The target is a transcription regulator PadR N-terminal domain-containing protein from Candidatus Verstraetearchaeota.

Target sequence: MICKTINVLENKIFGMKKKDALIRATANGLLRPMVMWILSKKAHSGYSIMKEIRRITGINYHAGIIYPLLYSLEGEGLITGRWRTSGRRNIKDYSLTPEGISAFKMIRKFLSSSLREMHDLVE

Starting minibinder sequence: MPKDLSPEEIKAVFDEISEEFLKAVEEAELDPEEAEFQLYDIFNKILEKYAKKYNISQASQEVIQLMFSRIMAQ

Backbone model:
């Protein structure tokens, strides 16, 4: 009785963690194009980007994940930050550079081609 | 050629960066919603300065960034 109950609970918990890991891995792979898409609409702060990703994916990515990604995109010259004053505070807003716009168009073309073969992936 | 730091060197550089970081944070005007991003930016700007000064490899810089991220996750 007890051993069977423990085994059933362990299998259920494992299955839940495995499904979450697959969704998380998929979302992680889309973070760069997702950030670039968010910025293609307008400039955003780091917090605003994090909030938009949560709205889109339902996943709460904290600053420790999002900041290195923004730092990397900025170092690659694909995005740029501008400081604005909000009261006595300085907030960094990000936007796509011309190179970032060009790179995003290439990413869109890649995804369009790939999804044409897998059109029923997203129905 | 950029230098891979030993564990002892990484700790020493991290301690120096941390001292400068804390002084910078005292002077910073942090926004409640953006504070974590502002703190990461302050730390990384100081790390960039040290990386250029001591010719620190990207791999060693990533270790130092990870150490900071673990503190921030607390």
């Amino acid at each position: 009785m007890i051993c069977k109950t423990i085994n059933v609970l362990e299998n259920k918990i494992f299955g839940m963690k495995k499904k979450d890991a697959l969704i998380r891995a998929t979302a992680n792979g889309l973070l760069r194009p997702m950030v670039m898409w968010i910025l293609s609409k307008k400039a955003h702060s780091g917090y605003s980007i994090m909030k938009e990703i949560r709205r889109i994916t339902g996943i709460n990515y904290h600053a420790g994940i999002i900041y290195p990604l923004l730092y990397s995109l900025e170092g690659e010259g694909l995005i740029t930050g501008r400081w604005r004053t909000s009261g006595r505070r300085n907030i960094k807003d990000y936007s796509l550079t011309p190179e970032g716009i060009s790179a995003f168009k290439m990413i869109r073309k890649f995804l369009s081609s790939s999804l044409r073969e897998m059109h029923d992936l997203v129905e | 050629m950029p230098k891979d730091l030993s564990p002892e060197e990484i700790k020493a550089v991290f301690d120096e960066i941390s001292e400068e970081f804390l002084k910078a944070v005292e002077e910073a005007e942090l926004d409640p919603e953006e504070a974590e991003f502002q703190l990461y930016d302050i730390f990384n700007k100081i790390l960039e300065k040290y990386a250029k000064k001591y010719n620190i490899s990207q791999a060693s810089q990533e270790v130092i960034q990870l150490m900071f991220s673990r503190i921030m996750a607390q």

All structures and binding outcomes described here are computed predictions; none comes from measurement.

The first trial makes Glu34Tyr and Phe37Ser in the binder's second helix, and ranks worse than the starting design. One position trades an acid for an aromatic ring, while the other trades a ring for a small polar group. Neither design is placed reliably on the target, so contacts cannot explain the decline.

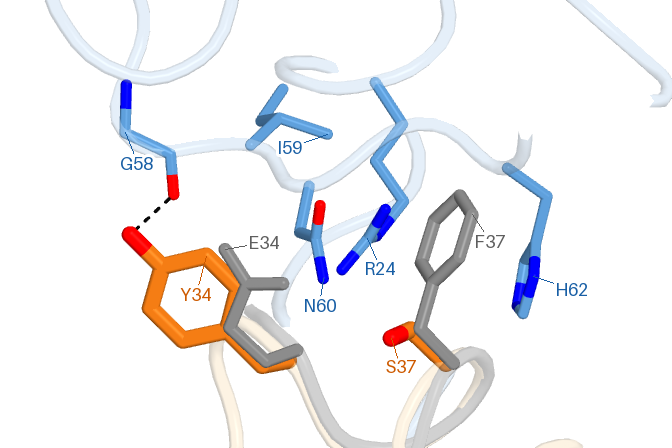
Glu34Tyr and Phe37Ser near target Arg24, Ile59, Asn60 and His62, with the old binder overlaid on the new pose, old side chains in gray, new ones in orange and target residues in blue. Dashes in these pictures mark polar contacts in a single prediction; the discussion ignores those that don't recur across predictions.

Gln38Ser, in the same helix, also ranks worse than the start. The swap shortens a polar side chain, but the binding arrangement remains too uncertain to say what this costs.

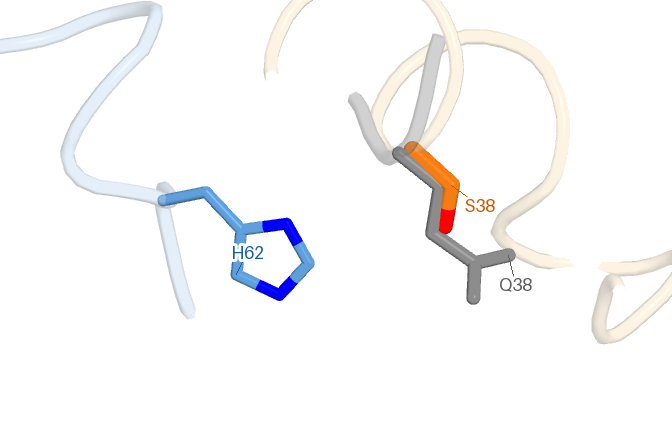
Gln38Ser near target His62, with the old binder overlaid on the new pose.

Pairing Phe37Met with Asp41Asn in the second helix leaves the ranking about the same. Methionine preserves hydrophobic character, and asparagine keeps roughly the shape of aspartate without its charge. No dependable pose emerges, and the starting design remains the running best.

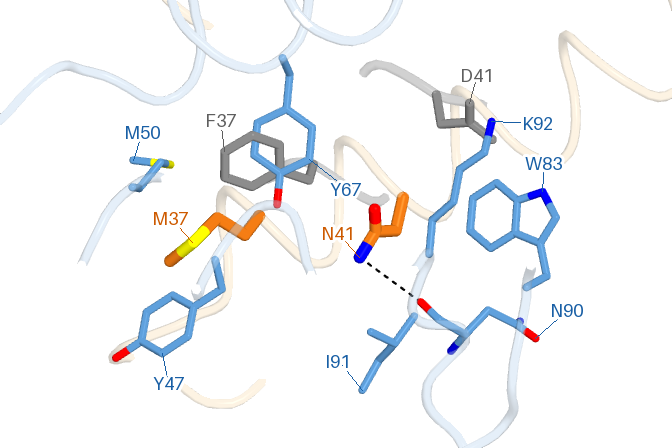
Phe37Met and Asp41Asn with target Tyr47, Met50, Tyr67 and Trp83.

With Asp31Pro and Glu33Gln, in the loop before the second helix, the design ranks worse. Both swaps remove negative charge, and proline also restricts the backbone, but without a reliable pose the cause is unresolved.

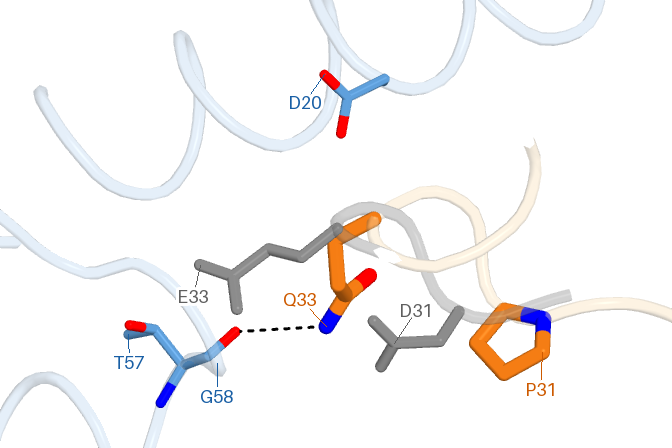
Asp31Pro and Glu33Gln near target Asp20, Thr57 and Gly58, with the old binder overlaid on the new pose.

The next trial introduces Glu62Arg and Gln65Leu in the third helix and ranks far better. The binder now adopts a well-defined pose, in which its Leu65 rests against target Tyr71 and its Arg62 only grazes target Tyr71 and Ser72. Leucine plausibly offers the tyrosine ring a better nonpolar partner than glutamine does, although the charge reversal at position 62 may also matter. The two effects cannot be separated, and both swaps enter the running best.

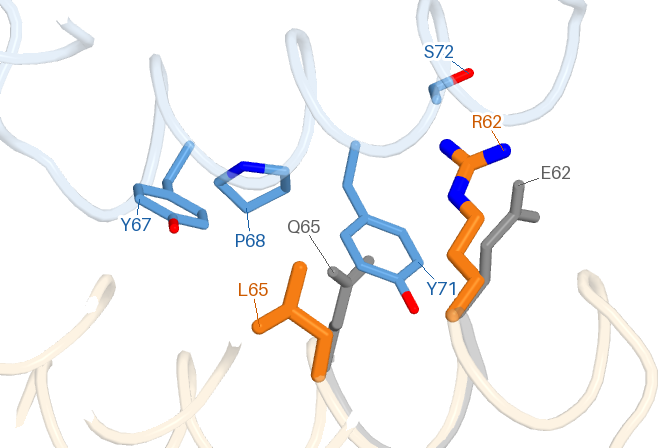
Glu62Arg and Gln65Leu with target Tyr67, Pro68, Tyr71 and Ser72, the old binder being overlaid on the new pose.

Against this design, Asp31Gln in the loop and Glu34Tyr in the second helix rank worse. Both original acids form salt bridges with target Arg89. In the variant, binder Gln31 has no persistent partner, while binder Tyr34 lies against target Tyr47 and Arg89 and hydrogen-bonds to the latter. Other contacts shift as well, with binder Asn44 leaving target Tyr67 and Tyr71. A neutral hydrogen bond may be a poor substitute for the lost charge pairing.

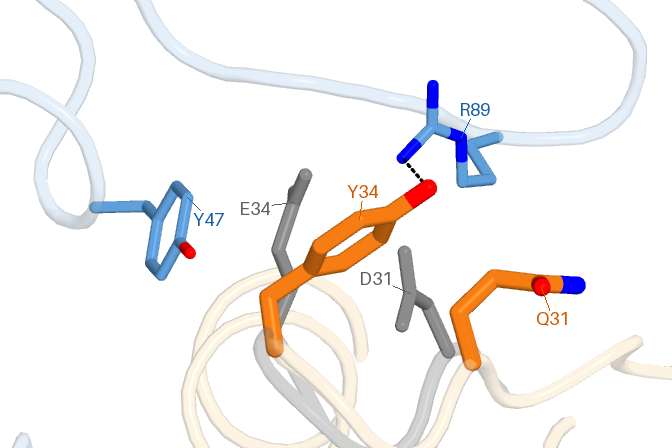
Asp31Gln and Glu34Tyr beside target Tyr47 and Arg89.

Lys45Tyr, made alone in the second helix, ranks better and is carried forward. Both side chains contact target Trp83 and Asn90, so the gain may reflect a broad aromatic ring suiting this surface better than a flexible, charged chain. The surrounding interface also adjusts. Binder Phe37 gains contact with target His62 and Tyr67, and binder Glu36 with target Ala63, although hydrogen bonds to target Tyr47 and Tyr67 are lost.

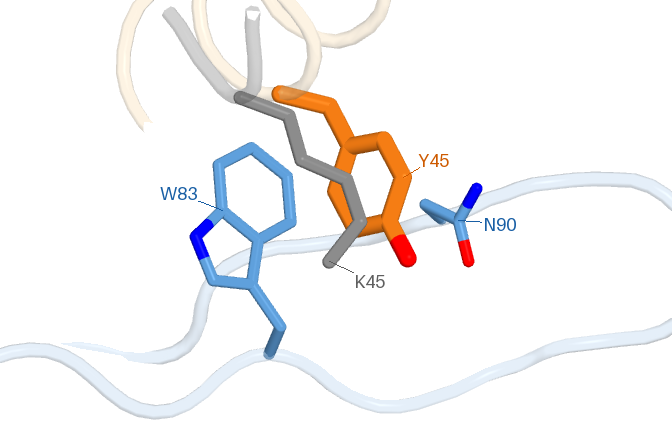
Lys45Tyr beside target Trp83 and Asn90.

Combining Phe37Val and Tyr45Trp in that helix gives a design that ranks far worse. Binder Phe37 fills a site formed by target Gly46, Tyr47, Met50, His62, Ala63, Ile66 and Tyr67, of which valine reaches only Tyr47, Met50 and Tyr67. Binder Trp45 keeps the same partners as tyrosine. An underfilled site is a likely contributor, but this trial alone cannot apportion the loss.

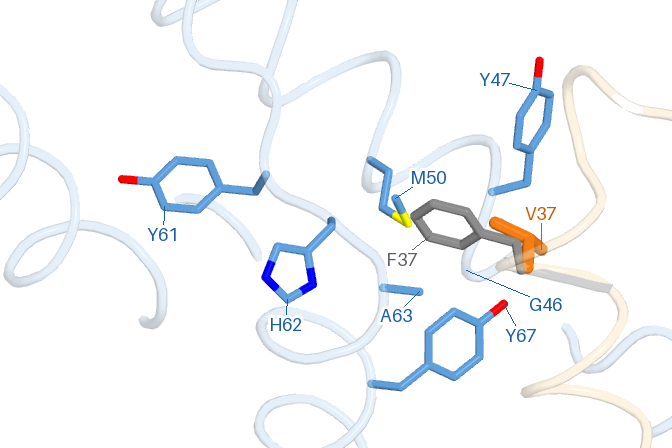
Phe37Val among target Gly46, Tyr47, Met50, His62, Ala63 and Tyr67.

Leu66Tyr, in the third helix, leaves the ranking essentially unchanged and is not retained. The leucine touches target Pro68, whereas the tyrosine makes no consistent contact. Either that contact matters little, or its loss is offset by new packing of binder Leu47 on target Tyr71 and binder Arg62 on target Ser72.

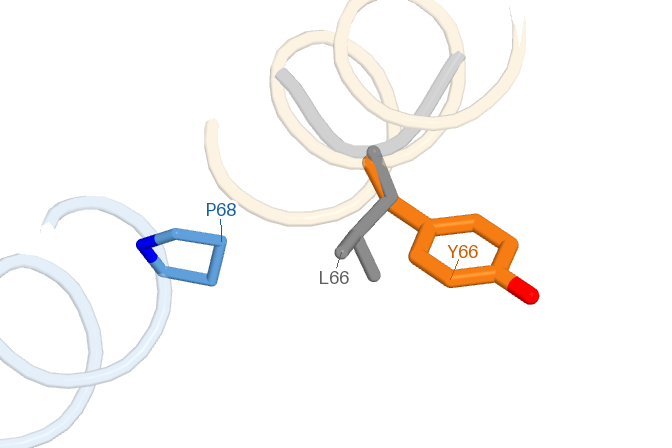
Leu66Tyr near target Pro68.

On its own, Glu34Leu in the second helix ranks worse. Leucine preserves the contact with target Tyr47 but cannot form the salt bridge to target Arg89, which also loses its contact with binder Gln38. This single swap suggests that the acid at position 34 supplies something nonpolar packing does not replace.

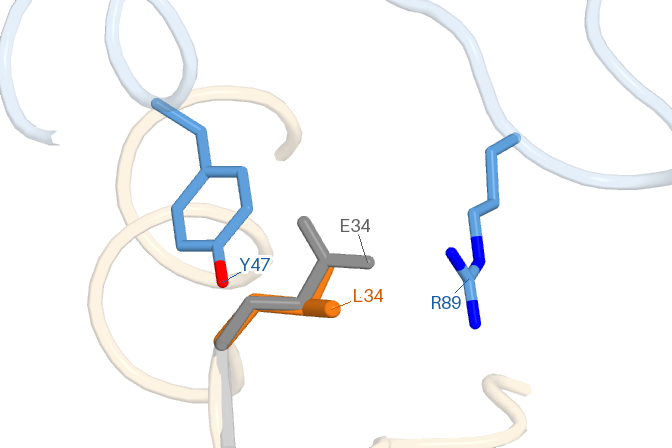
Glu34Leu beside target Tyr47 and Arg89.

When the loop swap Glu29Phe accompanies Glu34Phe, the design again ranks worse. Binder Glu29 only brushes target Arg88, and its replacement finds no stable partner. Binder Phe34 lies against both Tyr47 and Arg89 of the target, but has no charge to offer the arginine. The result is consistent with a need for the salt bridge, although other losses, including the hydrogen bond from binder Gln61 to target Tyr71, may contribute.

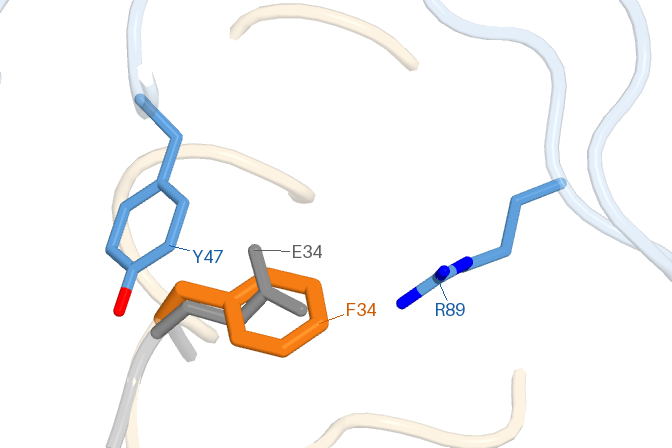
Glu34Phe beside target Tyr47 and Arg89.

Glu29Met in the loop, together with Glu36Lys in the second helix, ranks far worse. Position 29 again gives up only a marginal contact. Binder Glu36, however, packs against target Ala63 and hydrogen-bonds to its backbone, while lysine scarcely reaches that residue. A carboxylate can accept a hydrogen bond from a backbone amide and a lysine side chain cannot, which makes position 36 the likelier, though unproven, source of the drop.

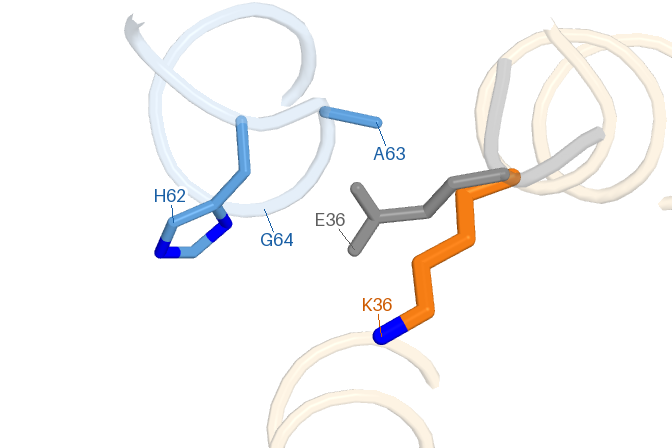
Glu36Lys near target His62, Ala63 and Gly64.

Phe37Val is next made alone, and ranks worse than the running best. As before, valine loses the ring's contacts with target Gly46, His62, Ala63 and Ile66, supporting the inference that this site needs bulk as well as hydrophobicity. The decline is smaller than when Tyr45Trp accompanies it, so tryptophan appears to add a cost of its own in that pairing, one its contacts do not explain.

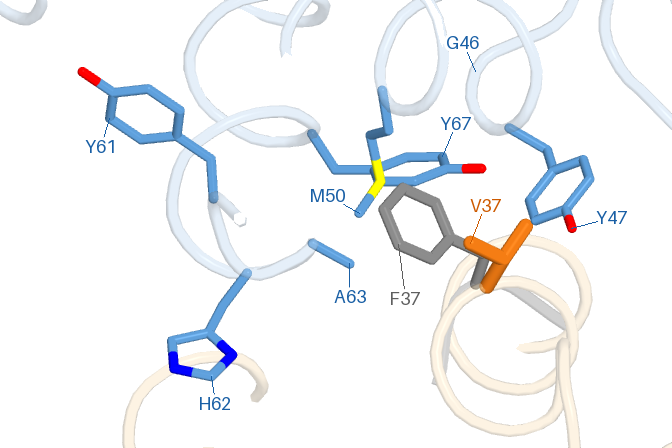
Phe37Val with target Gly46, Tyr47, Met50, His62, Ala63 and Tyr67.

A trial with Phe21Tyr in the first helix and Leu65Phe in the third ranks better, and both swaps join the running best. Neither residue at binder position 21 engages the target steadily. At position 65, phenylalanine extends the contact from target Tyr71 to Tyr67 and Pro68. The backbones of binder Phe37 and Gln61 gain hydrogen bonds to target Tyr67 and Tyr71, respectively, while Gln61 loses its earlier contacts with Tyr71. Broader packing is a plausible explanation, but an indirect effect of binder Tyr21 cannot be excluded.

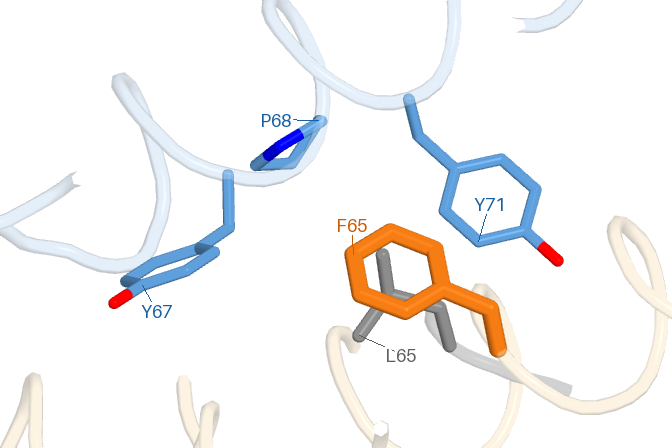
Leu65Phe beside target Tyr67, Pro68 and Tyr71.

The second-helix swaps Glu34Gln and Tyr40Ile together rank far worse. Glutamine stays against target Tyr47 but forfeits the salt bridge to target Arg89. Isoleucine retains target Ala63 and Tyr67 as neighbors but loses Gly64, and the newly gained backbone hydrogen bonds disappear. Lost charge pairing and the removal of a flat ring may compound each other.

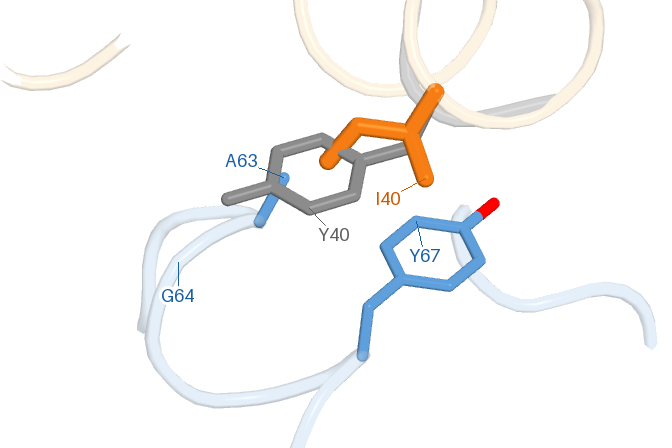
Tyr40Ile beside target Ala63, Gly64 and Tyr67.

Paired instead with Asp41Pro, Glu34Gln ranks worse than the running best. The salt bridge is again absent, and binder position 41 exchanges a hydrogen bond to target Tyr67 for packing against target Tyr67 and Trp83. Proline may also strain the second helix, since it lacks the amide hydrogen used in helical bonding. The milder decline hints that Tyr40Ile is the more costly companion to Glu34Gln.

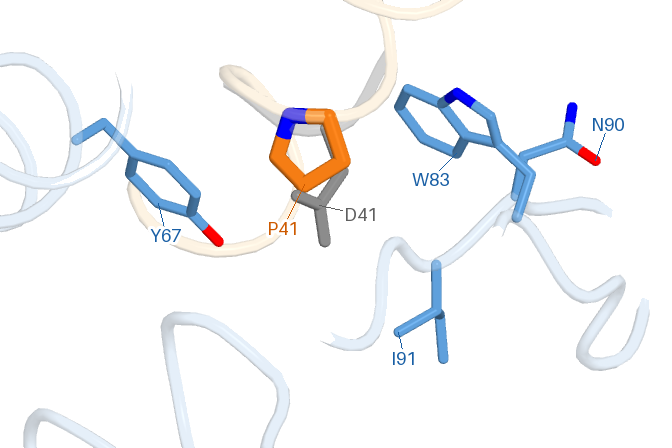
Asp41Pro with target Tyr67, Trp83, Asn90 and Ile91.

With Tyr45Phe in the second helix and Phe65Lys in the third, the design ranks better and becomes the running best. Binder Phe45 still contacts target Trp83 and Asn90, suggesting that the hydroxyl is dispensable. Binder Lys65 keeps target Tyr71, loses Tyr67 and Pro68, and approaches the like charge of target Lys92, none of which explains an improvement. Changes elsewhere may compensate: binder Asn44 gains packing and a hydrogen bond with target Tyr71, binder Leu66 meets target Pro68, and binder Glu48 no longer sits close to the similarly charged target Glu74. Neither swap can be credited separately.

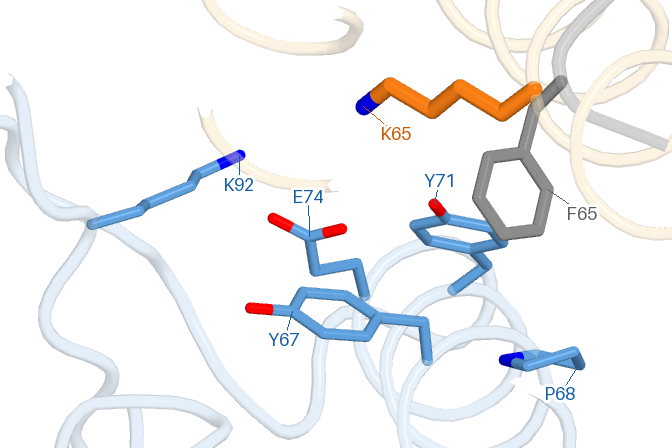
Phe65Lys with target Tyr67, Pro68, Tyr71, Glu74 and Lys92.

Introducing Glu36Met and Asp41Arg into the second helix makes the design rank far worse. The original acids hydrogen-bond to the backbone of target Ala63 and to target Tyr67, respectively. The variant can no longer be placed reliably, so its contacts are unknown, but removing both polar anchors is a reasonable explanation.

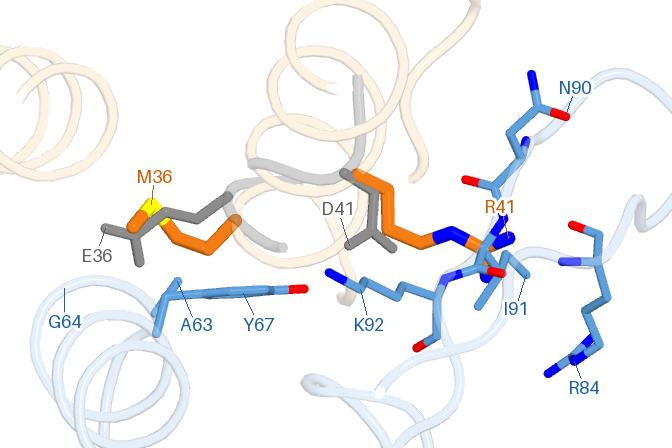
Glu36Met and Asp41Arg near target Ala63, Gly64, Tyr67 and Lys92, with the variant overlaid on the earlier design's pose.

The best design overall carries Phe21Tyr, Lys45Phe, Glu62Arg and Gln65Lys relative to the start. It ranks far better than the starting design, and its interface is predicted with confidence.

Final sequence: MPKDLSPEEIKAVFDEISEEYLKAVEEAELDPEEAEFQLYDIFNFILEKYAKKYNISQASQRVIKLMFSRIMAQ

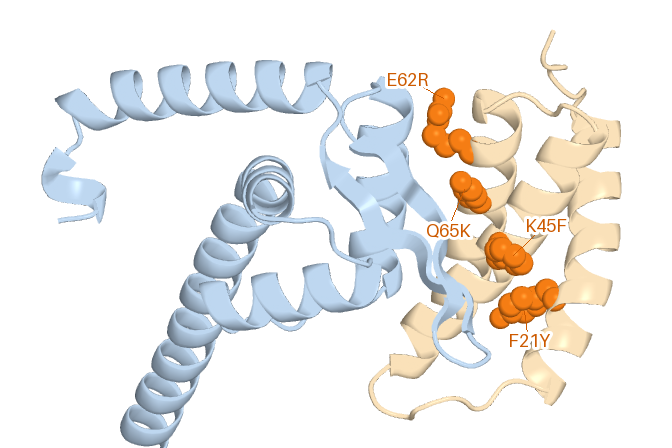
The final complex, with the target in pale blue, the binder in pale orange and the side chains that differ from the start as orange spheres.

The predictions favor a binder whose second helix presents aromatic side chains among well-placed polar ones. A large ring at position 37 fills the site around target Tyr47, Met50 and Ile66, binder Tyr40 covers target Ala63 and Tyr67, and phenylalanine or tyrosine at position 45 suits target Trp83 and Asn90. Acids are favored at binder position 34, facing target Arg89, and probably at positions 36 and 41, facing the target's Ala63 backbone and Tyr67. Binder Asn44 and Glu48 add a hydrogen bond to target Tyr71 and a salt bridge to target Lys92, respectively, although neither is tested by a swap.

On the third helix, the predictions favor side chains at positions 62, 65 and 66 that can lay nonpolar surface against target Tyr71 and Pro68. Arginine serves at 62 and leucine at 66, while leucine, phenylalanine and lysine at 65 each appear in an improved design. The changes to avoid are shrinking binder Phe37 and removing the charge of binder Glu34. On the weaker evidence of paired swaps, the predictions also disfavor lysine or methionine at 36, isoleucine at 40, proline or arginine at 41, and tryptophan at 45.